# Designing a Minibinder for a HEPN AbiU2-like Protein

The target is a HEPN AbiU2-like domain-containing protein from Alphaproteobacteria.

Target sequence: MARIRMLGDEELLSAHQRVGMIINAGSRLEEAVAYLQWQLTAFSWDKDNPQATASDRQLALRTERANWDKYAHLNDRLRLTTKAFDAQHVANVVSTDRKLKTLRSQWNTLSERARKLGEKRNLIGHTFLTWSSGKVFREIGRPWSERVEVSEKDDNDQISEIGALTTEIALYTTELGTLLPFSDDDQIITTV

Starting binder: MGKLYELWVDVDDFALDKLRDLSNRYSNATSREERREIREELEELKETLREILEEIEEIEEEDK

Backbone model:
């Protein structure tokens, strides 16, 4: 009796921990996309405001970020990021630089992968775990009546896939940032 | 679970927490020199992110 109870407790606990990791990983993927969106938004603002001081830029960008951080979920972030890529200033530099064209095309692939992983993560958020006949099951909520045996391997693969994509998007954001022609080293705007 | 958890700590620390820190510092920078230093840290972060991706790929190959 105690031995069976211990095994069931450990399996069910482990399955709950993996749900928590999947949910958290999905939120971190969303955060990585938000940093990419932020970079593109900052670039457009920079080009719209070539005379702005660093302090003016900081204030304006903090205000802009505050206006769009509320309640956005992954699909909204992906759509808004694509919109930021297609905004005038970004689209202009993309149209004239082969490396930026390649990165823009790669965003389509990254975005689709993120959408699919987000859908998988969202399904888990609408389910609950049960213990039945020595096994852990994932129950799909109402009105669906569906039941799937939990697979530790499938859960771990999902966690690993989200981790890889999150890291790829972070790397993509750093590479994009080095190619976008920000005014960081801009010329002194001469009035003389 | 152990390897994946340790990997995810690395993803959090280097892919997200460090990127967030650099992004915030870049937005708050008040000089050209400060921005240049942050850009250099971004280049270092890129190498770390590549190493994390290689580690993830190794874990996925072992699980096959």
């Amino acid at each position: 009796m105690a031995r069976i109870r211990m095994l069931g407790d450990e399996e069910l606990l482990s399955a709950h921990q993996r749900v928590g990791m999947i949910i958290n990983a999905g939120s971190r993927l969303e955060e990585a996309v938000a940093y990419l969106q932020w970079q593109l938004t900052a670039f457009s603002w920079d080009k719209d405001n070539p005379q702005a001081t660093a302090s003016d830029r900081q204030l304006a960008l903090r205000t802009e970020r505050a206006n769009w951080d509320k309640y956005a979920h992954l699909n909204d972030r992906l759509r808004l990021t694509t919109k930021a890529f297609d905004a005038q200033h970004v689209a202009n530099v993309v149209s004239t630089d082969r490396k930026l064209k390649t990165l823009r095309s790669q965003w389509n692939t990254l975005s689709e992968r993120a959408r699919k992983l987000g859908e998988k993560r969202n399904l888990i958020g609408h389910t609950f775990l049960t213990w039945s006949s020595g096994k852990v099951f994932r129950e799909i909520g109402r009105p669906w009546s569906e039941r799937v045996e939990v697979s530790e391997k499938d859960d771990n693969d999902q966690i690993s896939e989200i981790g890889a994509l999150t890291t790829e998007i972070a790397l993509y954001t750093t590479e994009l940032g080095t190619l976008l022609p920000f005014s960081d080293d801009d010329q002194i705007i001469t009035t003389v | 679970m152990g390897k994946l958890y340790e990997l995810w700590v690395d993803v959090d620390d280097f892919a997200l927490d460090k990127l967030r820190d650099l992004s915030n510092r870049y937005s708050n920078a008040t000089s050209r020199e400060e921005r240049r230093e942050i850009r250099e840290e971004l280049e270092e972060l890129k190498e770390t992110l590549r190493e994390i991706l290689e580690e993830i790929e190794e874990i996925e190959e072992e699980d096959k």

All structures and outcomes here are model predictions, untested by experiment.

## The central leucines and the target's tail

Can you tell me whether L16S+L42S binds less or more avidly than the template, our best design so far? Prediction: much less avidly. Binder L16, in the first helix, lies against target R28, A32 and T166, while L42, in the second, meets target T174. With both serines, no reliable complex emerges. Serine probably offers too little nonpolar surface, though we cannot apportion the blame.

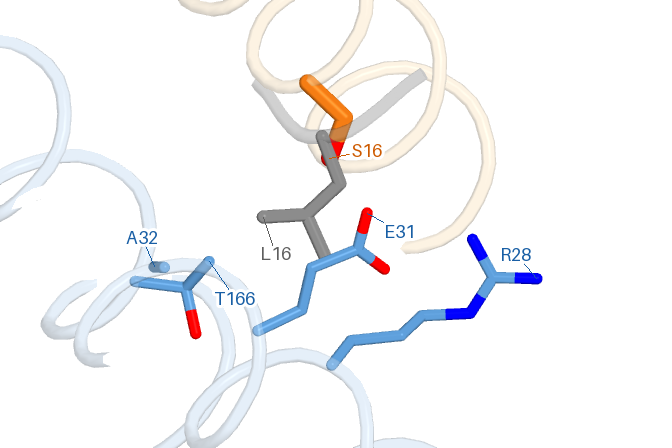
L16S beside target R28, E31, A32 and T166, with the old side chain gray, the new one orange and target residues blue. The close-ups each come from a single predicted structure, whose polar contacts are dashed; only those that persist from model to model count as bonds in the text.

Does Y26N weaken binding? Prediction: no, it strengthens it. The first-helix tyrosine only grazes target R57, F182 and D184, whereas asparagine hydrogen-bonds to the backbone of I189 in the target's tail. Binder R39 also gains a salt bridge to target D186, and binder R35 escapes the like charge of target R57. The smaller polar residue may let the tail settle closer. This variant becomes the template.

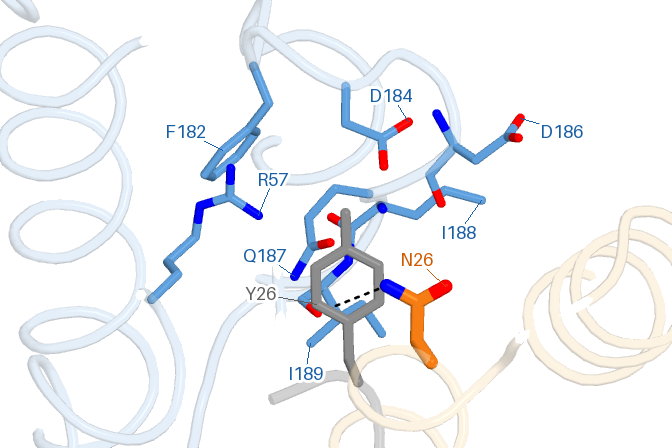
Y26N with target R57, F182, D184 and D186 through I189.

Should L16I+N26H+R50K strengthen or weaken binding? Prediction: neither; it stays about the same. Binder L16 reaches target R28, E31, A32 and Y35, but isoleucine keeps only R28. H26 loses the backbone hydrogen bond, and K50 holds target L171 without the salt bridge to E175. The binder repositions, and new contacts, including its W8 with target I159, may compensate. We keep the template.

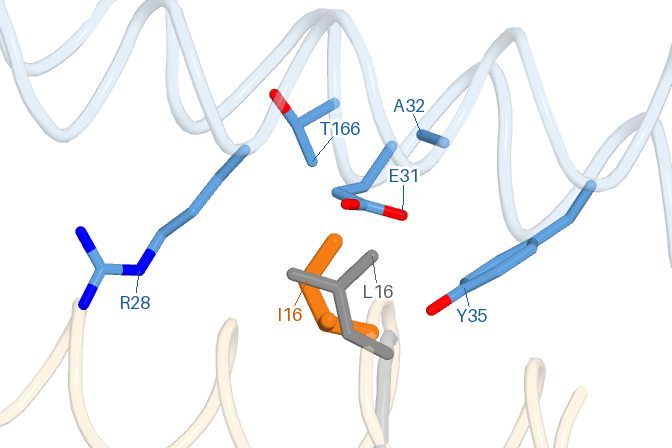
L16I with target R28, E31, A32, Y35 and T166.

Were the binder to carry R35A+L49F, how would it fare? Prediction: worse than the template. In the second helix, alanine gives up R35's salt bridges to target D184 and D186. F49 keeps target A170 and L171 but trades T167 for T174, and the binder moves. Lost charge pairing or the bulkier ring could be responsible.

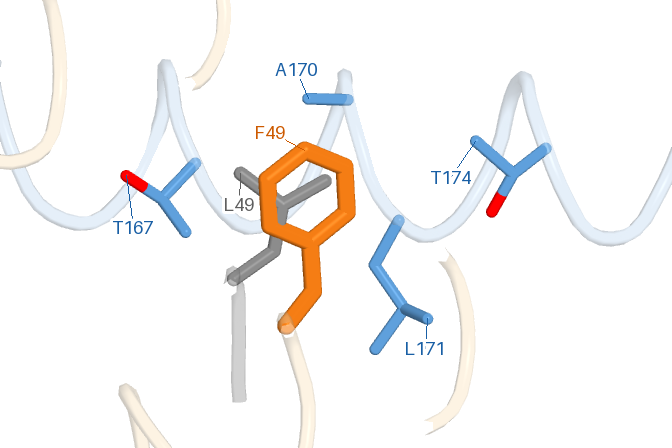
L49F with target T167, A170, L171 and T174.

Is it fair to say that L16H outperforms the template? Prediction: no, it falls far short. The leucine nestles between target A32, Y35 and the hydrocarbon stems of R28 and E31; with histidine, the model finds no dependable placement for the binder. This lone edit suggests that a rigid, polar ring suits the patch poorly.

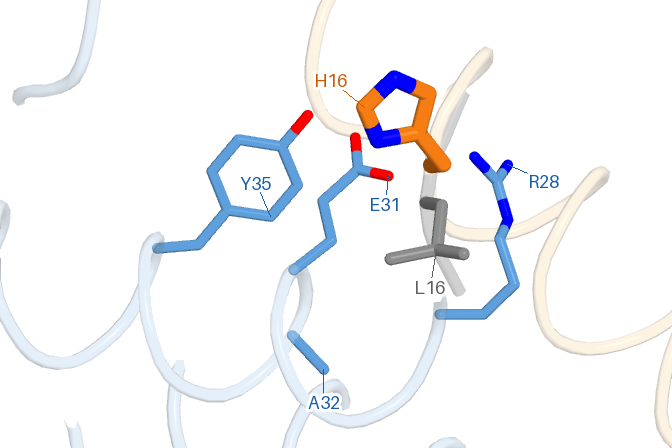
L16H laid onto the template's pose, with target R28, E31, A32 and Y35.

## Along the first helix

What does S23N+I56A do to affinity? Prediction: it lowers it. Binder S23 touches target I189 and hydrogen-bonds to the T191 backbone; asparagine turns to Y35 and W38 instead. In the second helix, shortening I56 removes its contact with target A164. The binder shifts, and either loss could matter.

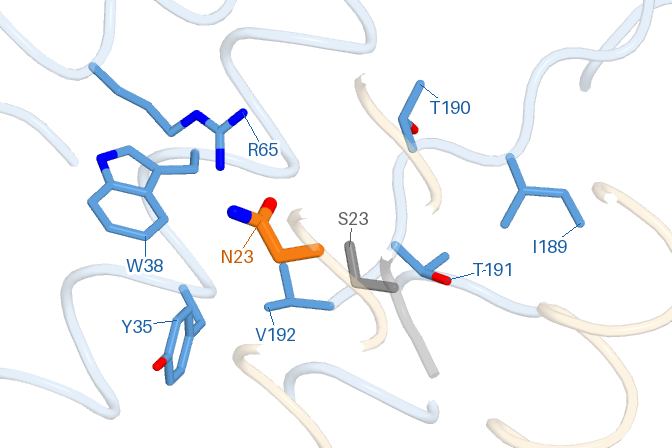
S23N with target Y35, W38, R65 and I189 through V192.

Would you say S23T+E43A binds less or more avidly than the template? Prediction: much more avidly. T23 leaves the target's tail for helical Q39, while second-helix position 43 has no lasting target contact before or after. The binder resettles: its W8 gains target I159 and its L19 gains T173, although N26 loses the bond to I189. A better fit against the helices may explain the gain, but neither edit is isolated. Both enter the template.

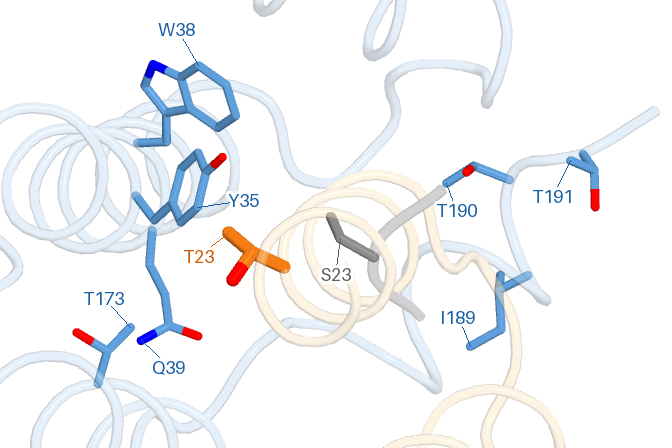
S23T with target Y35, W38, Q39, T173 and I189 through T191.

Does V11L weaken binding? Prediction: yes, it does. Valine just brushes target T166 and T167, and the longer leucine rests on T166. Yet binder W8 loses target I159 and I162, and binder L16 exchanges E31 for T166. The added bulk seems to unsettle its neighbours.

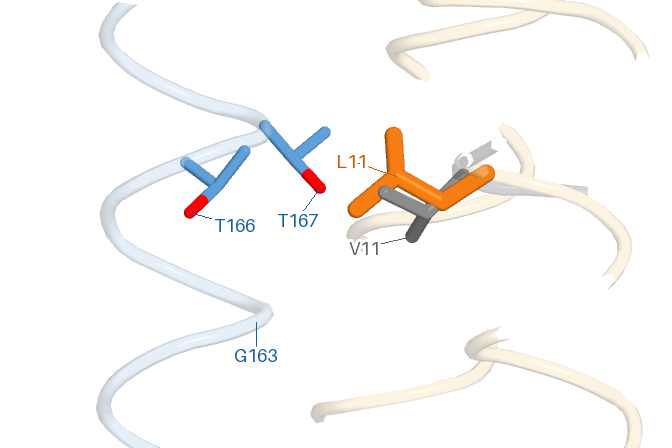
V11L with target G163, T166 and T167.

Is L19F+R20I+K46N expected to strengthen or weaken binding? Prediction: it weakens it greatly. Binder L19 fits among target Y35, A170 and T173, and R20 hydrogen-bonds to Y35. Second-helix K46 touches target L171 and forms a salt bridge with E175. The variant yields no credible complex. Phenylalanine may crowd its site, while the other edits remove long, charged side chains that had partners.

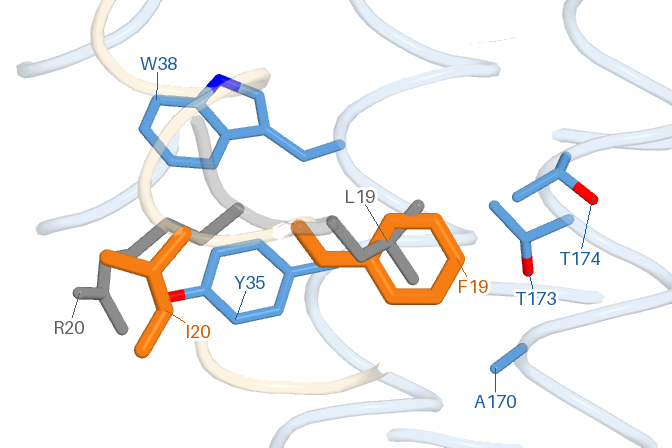
L19F and R20I with target Y35, W38, A170, T173 and T174.

## Toward the ends of the chain

If the binder carried K46R+E60I+D63Q, how would it compare? Prediction: better than the template. R46 lies along target L171 and E175, though without lysine's salt bridge. Near the second helix's end, I60 settles against target S160, where glutamate only skimmed S160 and E161. Q63 replaces a negative charge near target D157 with neutral contacts to N156 and D157. Reduced repulsion is a plausible reason, but credit belongs to the set, which we carry forward.

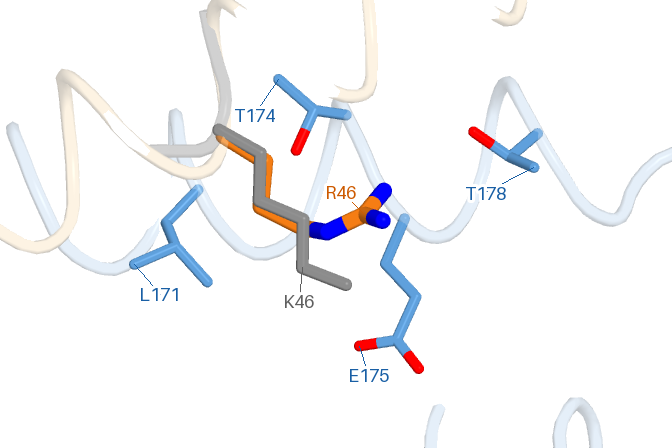
K46R with target L171, T174, E175 and T178.

Can we say that V9I outperforms the template? Prediction: no, the two are on par. Neither side chain at this first-helix position engages the target, and the loss of binder N24's hydrogen bond to target R65 has no evident cost. The template stands.

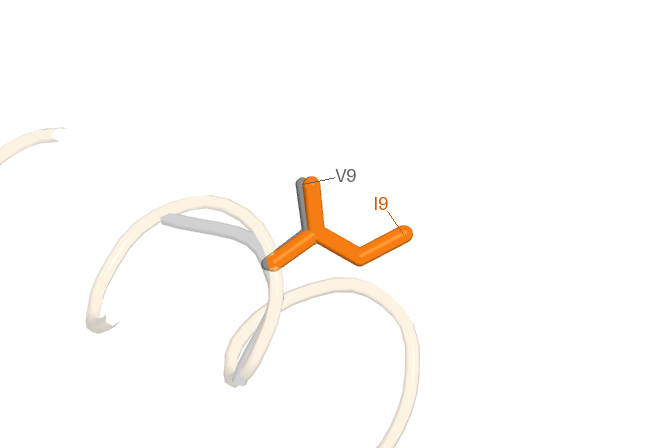
V9I, with no target residue close enough to be drawn.

How does L16M+N28D+K64W affect affinity? Prediction: it lowers it sharply. M16 keeps target E31, A32 and Y35 but loses R28. D28, previously a marginal contact at the first helix's end, gains a hydrogen bond to target Q58 and a salt bridge to R62. Terminal W64 loses lysine's faint touch on target K153. The binder moves and its W8 leaves target A25 and R28, which may outweigh the new polar bonds.

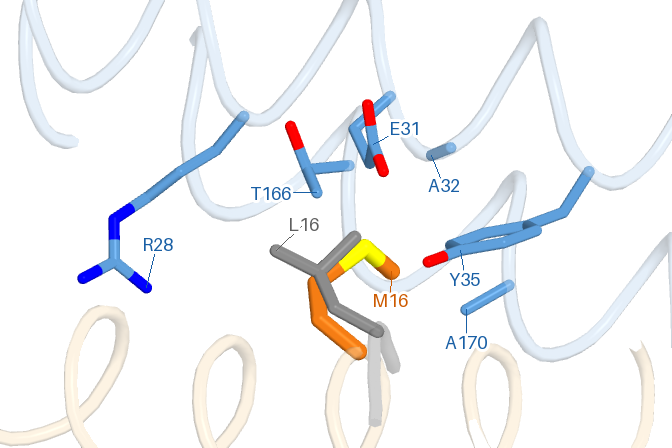
L16M with target R28, E31, A32, Y35, T166 and A170.

Will M1I+S31W bind less or more avidly than the template? Prediction: less avidly. Binder M1 lies against target R18 and M21, whereas isoleucine only skirts E152 and N156. In the turn between the binder's helices, S31 sits loosely by target D184 and D185, and tryptophan finds no partner. Again the binder shifts and W8 loses A25 and R28, perhaps because methionine no longer steadies that end.

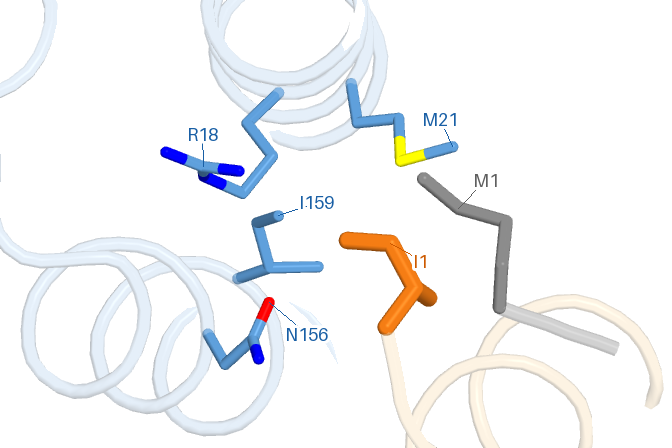
M1I with target R18, M21, N156 and I159.

## The turn and the helices it joins

Does S27A+L45Q weaken binding? Prediction: yes. Binder S27, near the turn, has a backbone hydrogen bond with target R57, which the variant lacks. Second-helix Q45 touches target T174 just as leucine did. The lost bond may matter, as may putting a polar amide where a hydrocarbon sat.

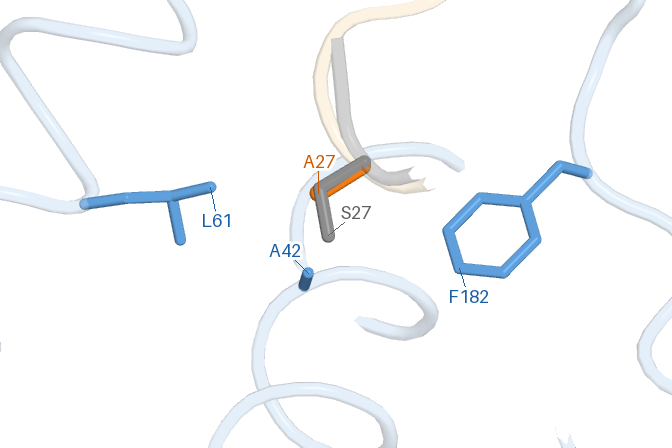
S27A with target A42, L61 and F182.

Do you expect R32E+L49G+I60V to strengthen or weaken binding? Prediction: it weakens it severely. Binder R32 lies by target D184 and forms a salt bridge with D186, so glutamate would face like charges. Glycine removes L49's cover over target T167, A170 and L171 and may loosen the second helix, while valine shortens the side chain meeting target S160. No convincing complex remains to separate these effects.

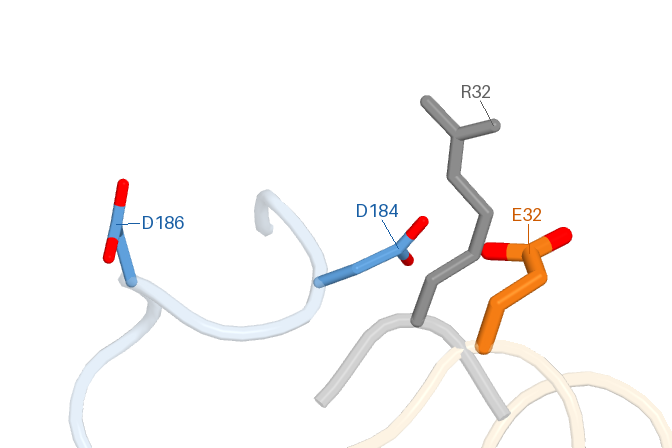
R32E with target D184 and D186.

Were the binder to carry R50K alone, how would it fare? Prediction: on par with the template. Both side chains rest against target L171, so a long hydrocarbon stem seems sufficient here. We retain arginine.

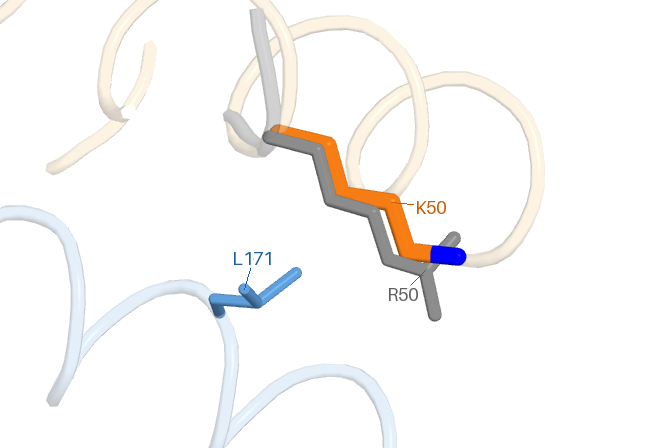
R50K with target L171.

Is it true that V11L, made on the present template, outperforms it? Prediction: no, it underperforms. Leucine again turns a glancing contact into a firm one with target T166, but binder L16 swings to T166 and loses E31, A32 and Y35. The recurring disturbance suggests that valine leaves L16 the room it needs.

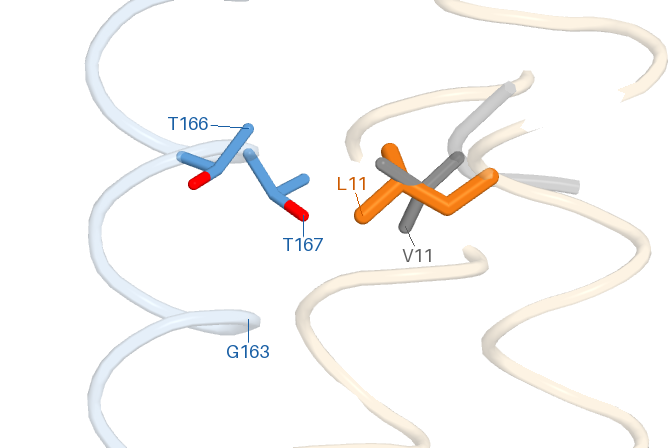
V11L with target G163, T166 and T167.

What does L53H+K64R do to affinity? Prediction: nothing meaningful. Binder L53 covers target A164, T167 and E168; histidine only grazes the latter two, and R64 drifts clear of target K153. As the binder repositions, its Y5 gains target N156, I159 and S160, while M1, L4 and W8 lose contacts. The exchange may balance out, and the template is unchanged.

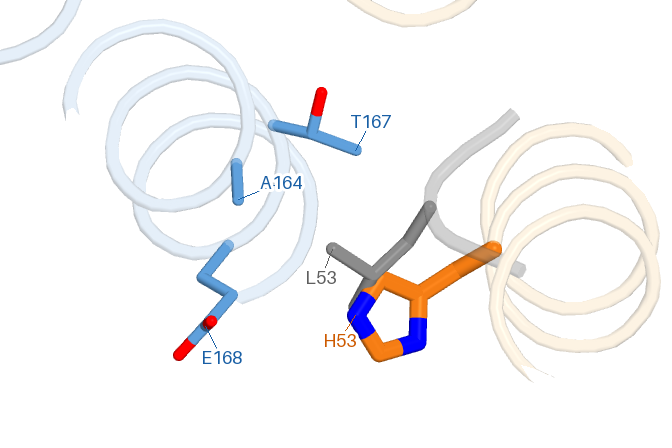
L53H with target A164, T167 and E168.

## What the target wants

The best design carries S23T+Y26N+E43A+K46R+E60I+D63Q and is predicted to bind far better than the starting binder.

Final binder: MGKLYELWVDVDDFALDKLRDLTNRNSNATSREERREIREELAELRETLREILEEIEEIIEEQK

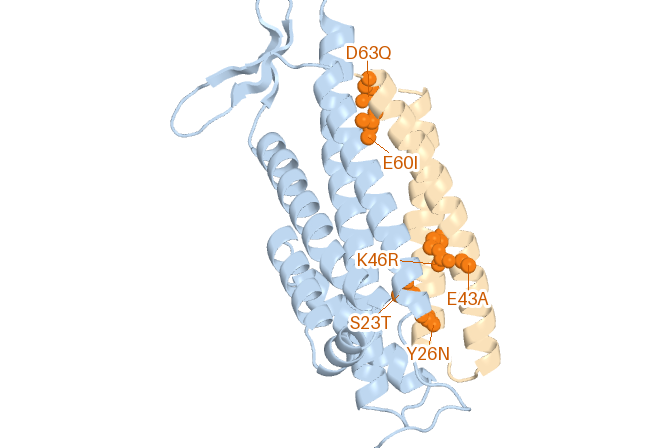
The final complex, with the target pale blue, the binder pale orange and side chains that differ from the start as orange spheres.

The predictions favor a nonpolar face fitted to the target's helices. Binder W8 covers target A25, R28 and I159, L16 sits by A32 and Y35, and L19 bridges Y35 and A170. L42, L45 and L49 line the stretch from target T167 to T178. Single edits support leucine over histidine at 16, valine over leucine at 11, and asparagine over tyrosine at 26, where the final binder hydrogen-bonds to target G177's backbone.

Around that face, the models favor complementary charge: binder D12 by target R28, arginines at 32 and 35 by the acidic tail, and neutral residues at 60 and 63. T23, A43, R46, I60 and Q63 have support only in their combinations. Position 9 accepts valine or isoleucine, and position 50 arginine or lysine.

The predictions argue against crowding L16, swapping central leucines for tiny or polar residues, and placing acids beside the target's aspartates, though much of this evidence comes from grouped edits. They also disfavor several variants that gain a local contact while dislodging W8 or L16.